Side-chain choices in a nanobody against a Methanogenium LEA-2 domain protein

The binder covers a largely nonpolar patch of the target, formed by a helical face, neighbouring strands and loops, and the tail of the chain, with charged residues at its edges. The target is a late embryogenesis abundant protein, LEA-2 subgroup domain-containing, from Methanogenium.

Target sequence: MDLSRLCSVMVRGVSIETVSPAYIGGRVTVAVTSRAPARLTLSEIRFDILTADDTPERVIIHGWAENVSLGAYSTTEVPVSITVTSPEAVRFLTGALTRDIDARVHGTAKIDAYLSKITIPFDDVVTVPSLLSR

Starting nanobody: QVQLQESGGGLVQAGGSLRLSCAASGRTFNIVNMGWYRQAPGKERELVATIFNFGVTDYADSVRGRFTIARDNAKNTVYLQMNSLNPEDTAVYYCNAIEYFPATRRVQQYWGQGTQVTVSS

All structures here are computed, and every verdict on binding comes from a predicted interface score rather than an experiment. Numbering is sequential, not by an antibody scheme. Replacements are always in the binder, and each candidate is compared with the working design, the best so far.

1. In CDR2, Phe54 lies against target Pro21, Ala22, Tyr23 and Val90. What does F54S do? Prediction: Affinity is expected to rise, and F54S enters the working design. Serine only grazes Pro21, but binder Phe52 trades target Leu97 for Val19, Asn53 meets Pro21, and Asp58 forms a salt bridge with target Arg91. Removing the ring may let the loop settle better.

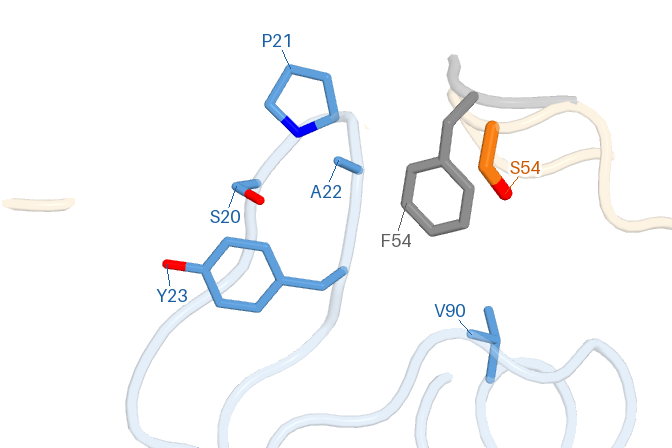
F54S near target Pro21, Ala22, Tyr23 and Val90, with the old side chain gray, the new one orange and target residues blue. Each close-up shows one of several predicted models, with close polar atoms joined by dashes; the description keeps to bonds found in a majority of the models.

2. Val107 in CDR3 contacts target Leu97, Leu131 and Leu132, while its backbone hydrogen-bonds to Leu131 and Ser133. How does V107A compare? Prediction: The score is about level, so valine stays. Alanine touches fewer leucines but retains the backbone bonds, which probably matter more.

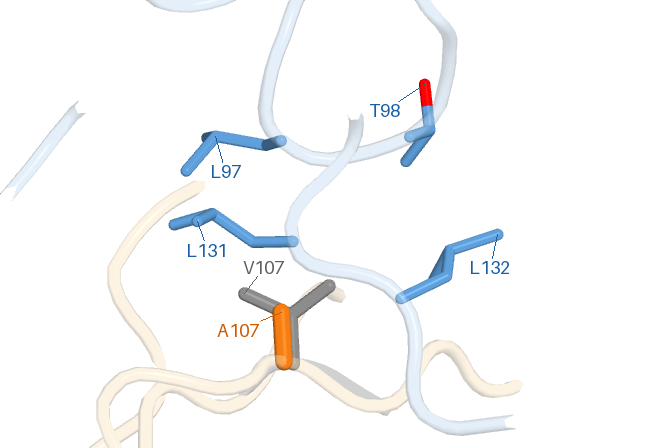
V107A beside target Leu97, Leu131 and Leu132.

3. Phe52 rests on target Val19, Ile24 and Val90, and the neighbouring Thr57 makes a backbone hydrogen bond with target Arg91. What follows from F52R with T57V? Prediction: Predicted affinity is far lower, with no reliable binding mode. Putting a charge against nonpolar residues is a plausible cause, though the replacements are not separated.

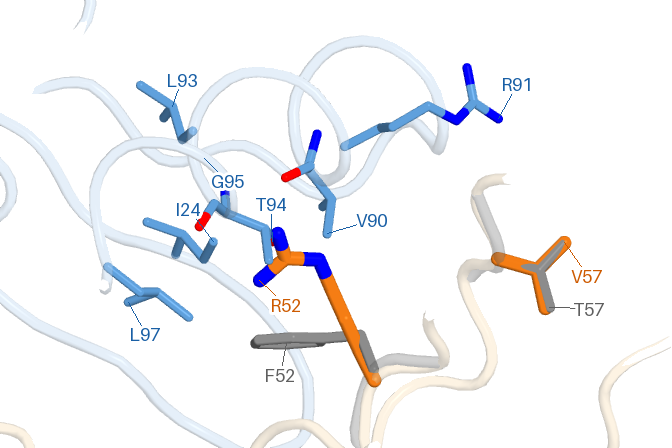
F52R and T57V, overlaid on the earlier pose, near target Ile24, Val90, Arg91 and Thr94.

4. In CDR3, Tyr100 hydrogen-bonds to the backbone of target Glu17 and contacts Val19 and Leu131, while Gln109 meets target Thr98. How do Y100F and Q109T fare together? Prediction: The candidate is far inferior by the score. Phenylalanine loses the hydrogen bond but lies against Thr18, Val19 and Leu131. The shorter threonine hardly reaches Thr98 or Leu132, and binder Asn53 leaves Pro21. This pair alone cannot assign the blame.

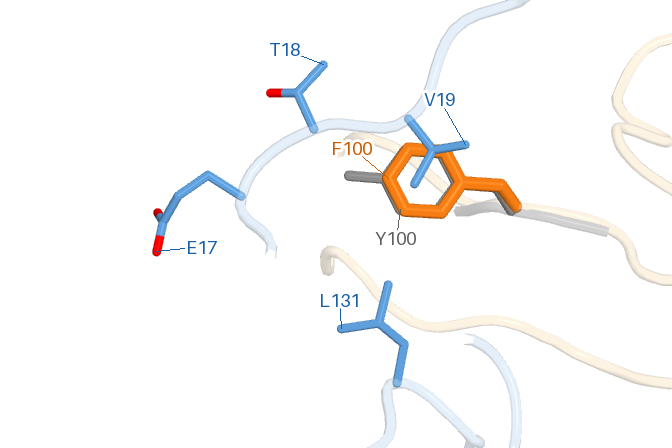
Y100F beside target Glu17, Thr18, Val19 and Leu131.

5. What if Y100G removes that same side chain from target Glu17, Val19 and Leu131? Prediction: The candidate is predicted to bind much more weakly, and its placement is uncertain. Glycine probably leaves nonpolar surface uncovered and makes the loop more flexible.

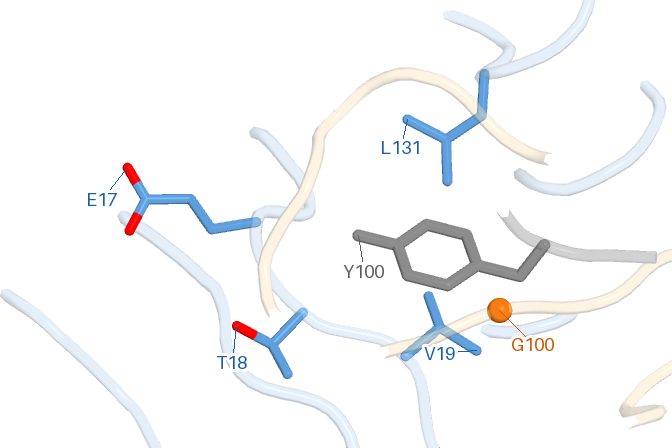
Y100G with target Glu17, Thr18, Val19 and Leu131.

6. F52M alters the residue on target Val19, Ile24 and Val90, and V107L the one among Leu97, Leu131 and Leu132. What is their joint effect? Prediction: The pair is expected to reduce affinity greatly, and no dependable complex emerges. Both remain nonpolar, so shape may be the problem at either site.

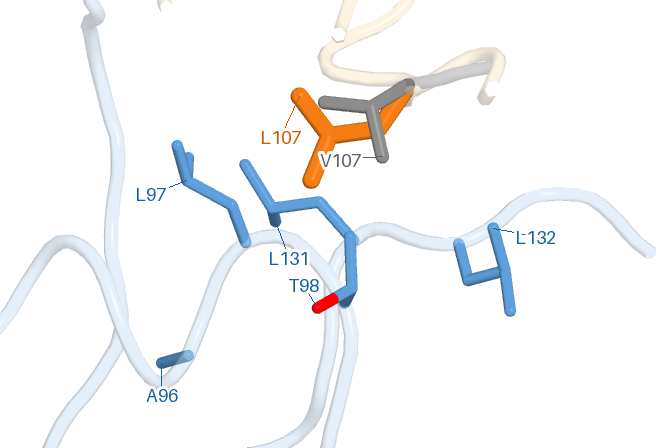
V107L, overlaid on the earlier pose, near target Leu97, Leu131 and Leu132.

7. Ile98 in CDR3 sits against Leu97 and Thr98 on the target's helical face. What does I98A do? Prediction: Predicted affinity is much lower, with no well-defined pose. A methyl group is probably too short to fill the space against the helix.

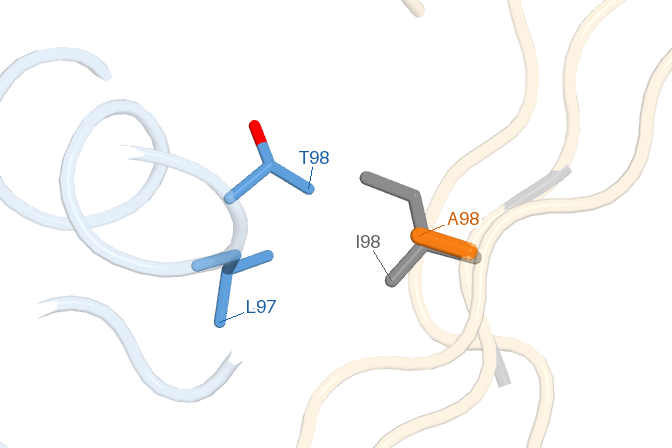
I98A, overlaid on the earlier pose, beside target Leu97 and Thr98.

8. Target Arg91 has a backbone hydrogen bond from binder Thr57 and a salt bridge with Asp58. How does T57F with D58I compare? Prediction: It is far inferior by the score and cannot be placed reliably. Two nonpolar side chains may suit this charged edge poorly, although either could be responsible.

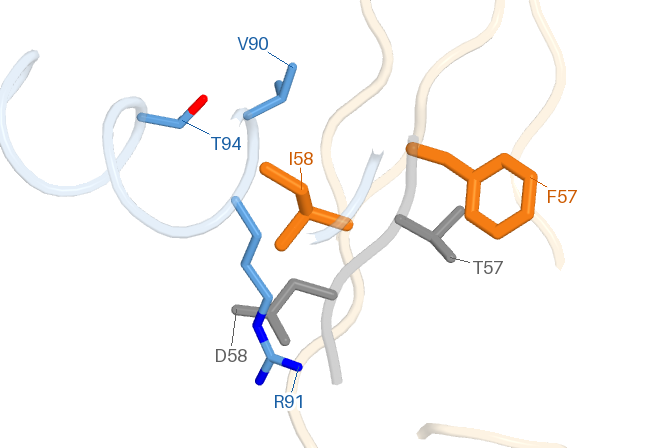
T57F and D58I near target Val90, Arg91 and Thr94.

9. Val107 lies among target Leu97, Leu131 and Leu132. What happens with V107H? Prediction: Binding is predicted to be far weaker, with no trustworthy arrangement. A larger, polar ring probably crowds the leucines and disturbs the backbone pairing.

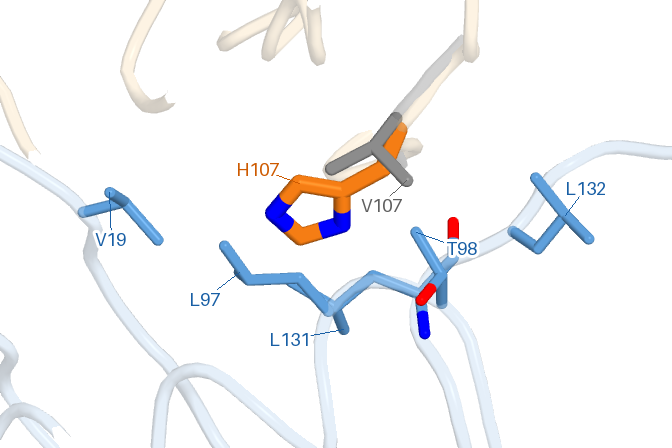
V107H, overlaid on the earlier pose, among target Leu97, Leu131 and Leu132.

10. Asn33 in CDR1 only brushes target Thr94, and Val107 contacts the three target leucines. What comes of N33L with V107A? Prediction: Predicted affinity is higher, and both join the working design. Leu33 reaches target Leu97, while Ala107 keeps the backbone bonds. Binder Val56 gains contact with Arg91, though Asp58 loses its salt bridge. Since V107A alone is neutral, the gain likely comes from the new nonpolar contact at position 33.

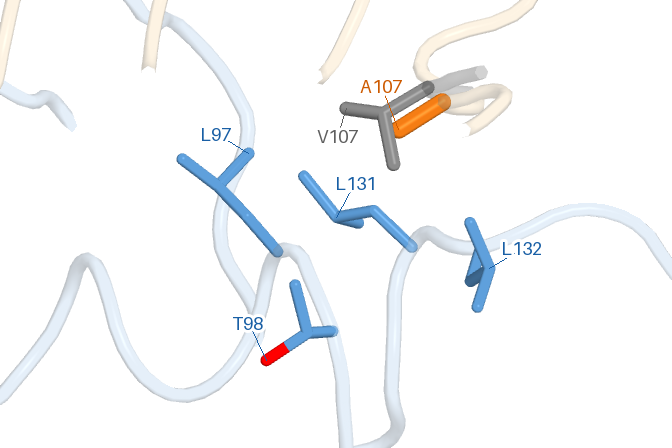
V107A with target Leu97, Thr98, Leu131 and Leu132.

11. Val32 in CDR1 touches Val19 on a target strand. How does V32F fare? Prediction: It is expected to reduce affinity sharply, and the model finds no convincing fit. The ring is probably too big for the space.

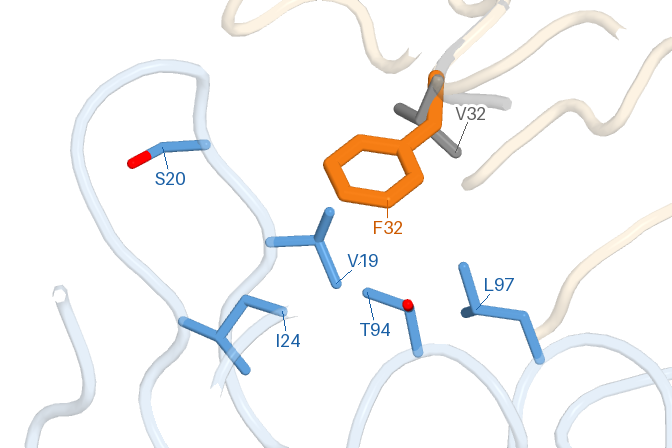
V32F near target Val19, Ile24, Thr94 and Leu97.

12. Asp58 lies against target Arg91, and Ala107 pairs with the backbone of target Leu131 and Ser133. What do D58Y and A107L do? Prediction: The candidate is far inferior by the score, and its pose is unresolved. Crowding at position 107 would agree with candidates 6 and 9, but the tyrosine may also contribute.

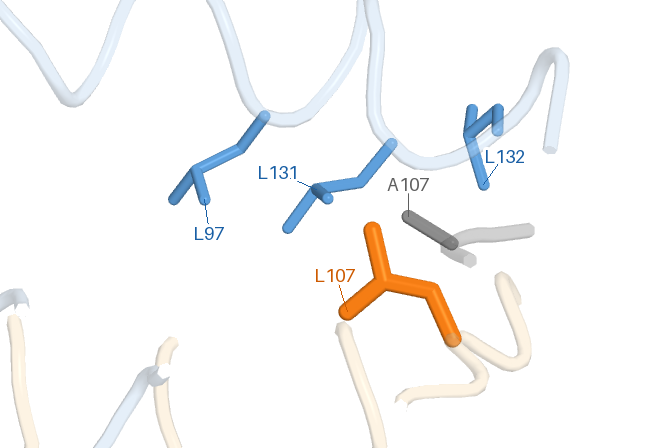
A107L beside target Leu97, Leu131 and Leu132.

13. Asn53 in CDR2 contacts Pro21 in a target loop. What is the effect of N53V? Prediction: The candidate is predicted to bind more tightly and becomes the working design. Valine touches the same proline, so the contacts alone do not explain the gain. A nonpolar side chain may simply match that ring better than an amide does.

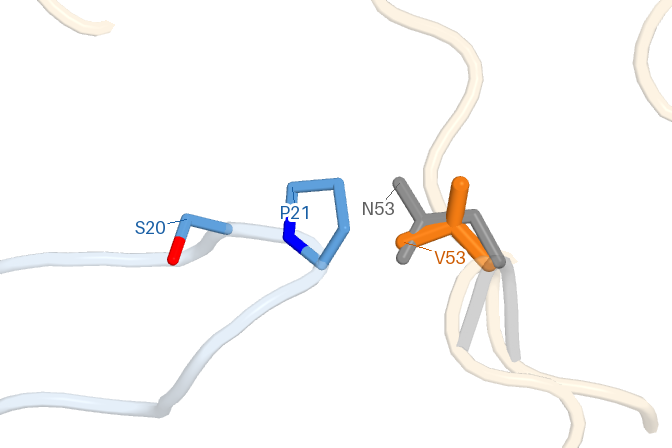
N53V beside target Ser20 and Pro21.

14. Ile98 meets target Leu97 and Thr98, and Tyr100 meets Glu17, Val19 and Leu131. How does I98V with Y100G compare? Prediction: Predicted affinity is far lower, without a reliable pose. Y100G has a similar effect by itself, so this says little about valine at position 98.

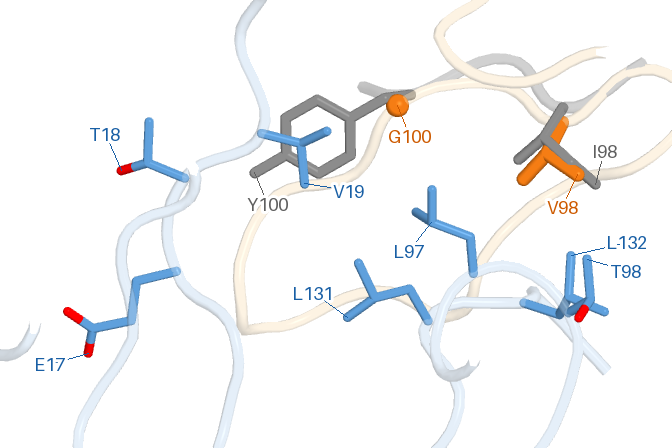
I98V and Y100G, overlaid on the earlier pose, near target Glu17, Val19, Leu97, Thr98 and Leu131.

15. Tyr100 hydrogen-bonds to the backbone of target Glu17 and covers Val19 and Leu131. What does Y100F do alone? Prediction: Predicted affinity is essentially unchanged, and tyrosine stays. Phenylalanine contacts Thr18, Val19 and Leu131, suggesting that the ring matters more than the hydroxyl. This points toward Q109T, or the combination, in candidate 4, though the working design has since changed.

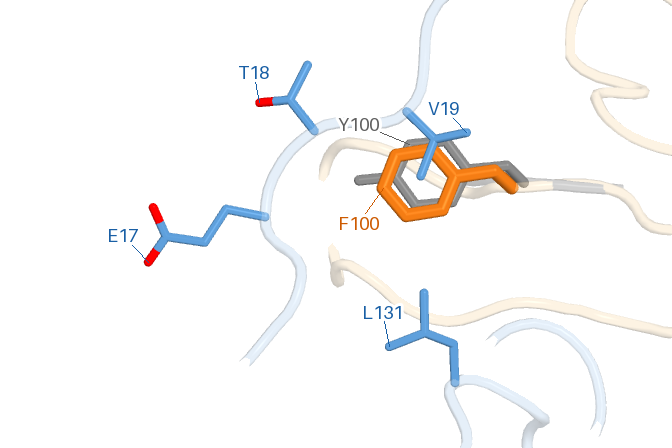
Y100F with target Glu17, Thr18, Val19 and Leu131.

The best design overall is candidate 13, carrying N33L, N53V, F54S and V107A. It has a confidently modelled interface and is far superior to the start by the score.

Final nanobody: QVQLQESGGGLVQAGGSLRLSCAASGRTFNIVLMGWYRQAPGKERELVATIFVSGVTDYADSVRGRFTIARDNAKNTVYLQMNSLNPEDTAVYYCNAIEYFPATRRAQQYWGQGTQVTVSS

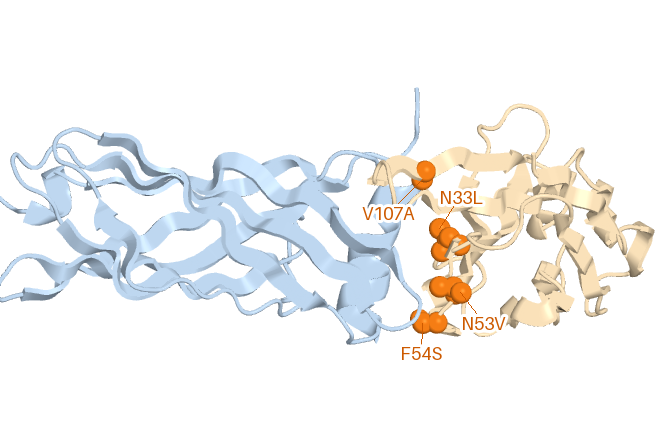
The final complex, with the target pale blue, the binder pale orange and side chains that differ from the start as orange spheres.

For this target, the predictions favor closely fitted nonpolar side chains at the centre of the interface. Binder Leu33 and Ile98 cover target Leu97, Val32 and an aromatic ring at position 100 cover Val19, and Val53 meets Pro21, with serine preferred to phenylalanine beside it. Phe52 spans the strands and the helical face, although it is only varied in pairs. Position 107 suits alanine or valine, with its backbone bonded to target Leu131 and Ser133.

At the edges, the modelled design keeps Thr57 and Asp58 by target Arg91, Gln109 by Leu132, and Arg105 in a salt bridge with Glu17, none of them tested alone. The predictions argue against bulk at positions 32 and 107, and against cutting position 98 to alanine or position 100 to glycine.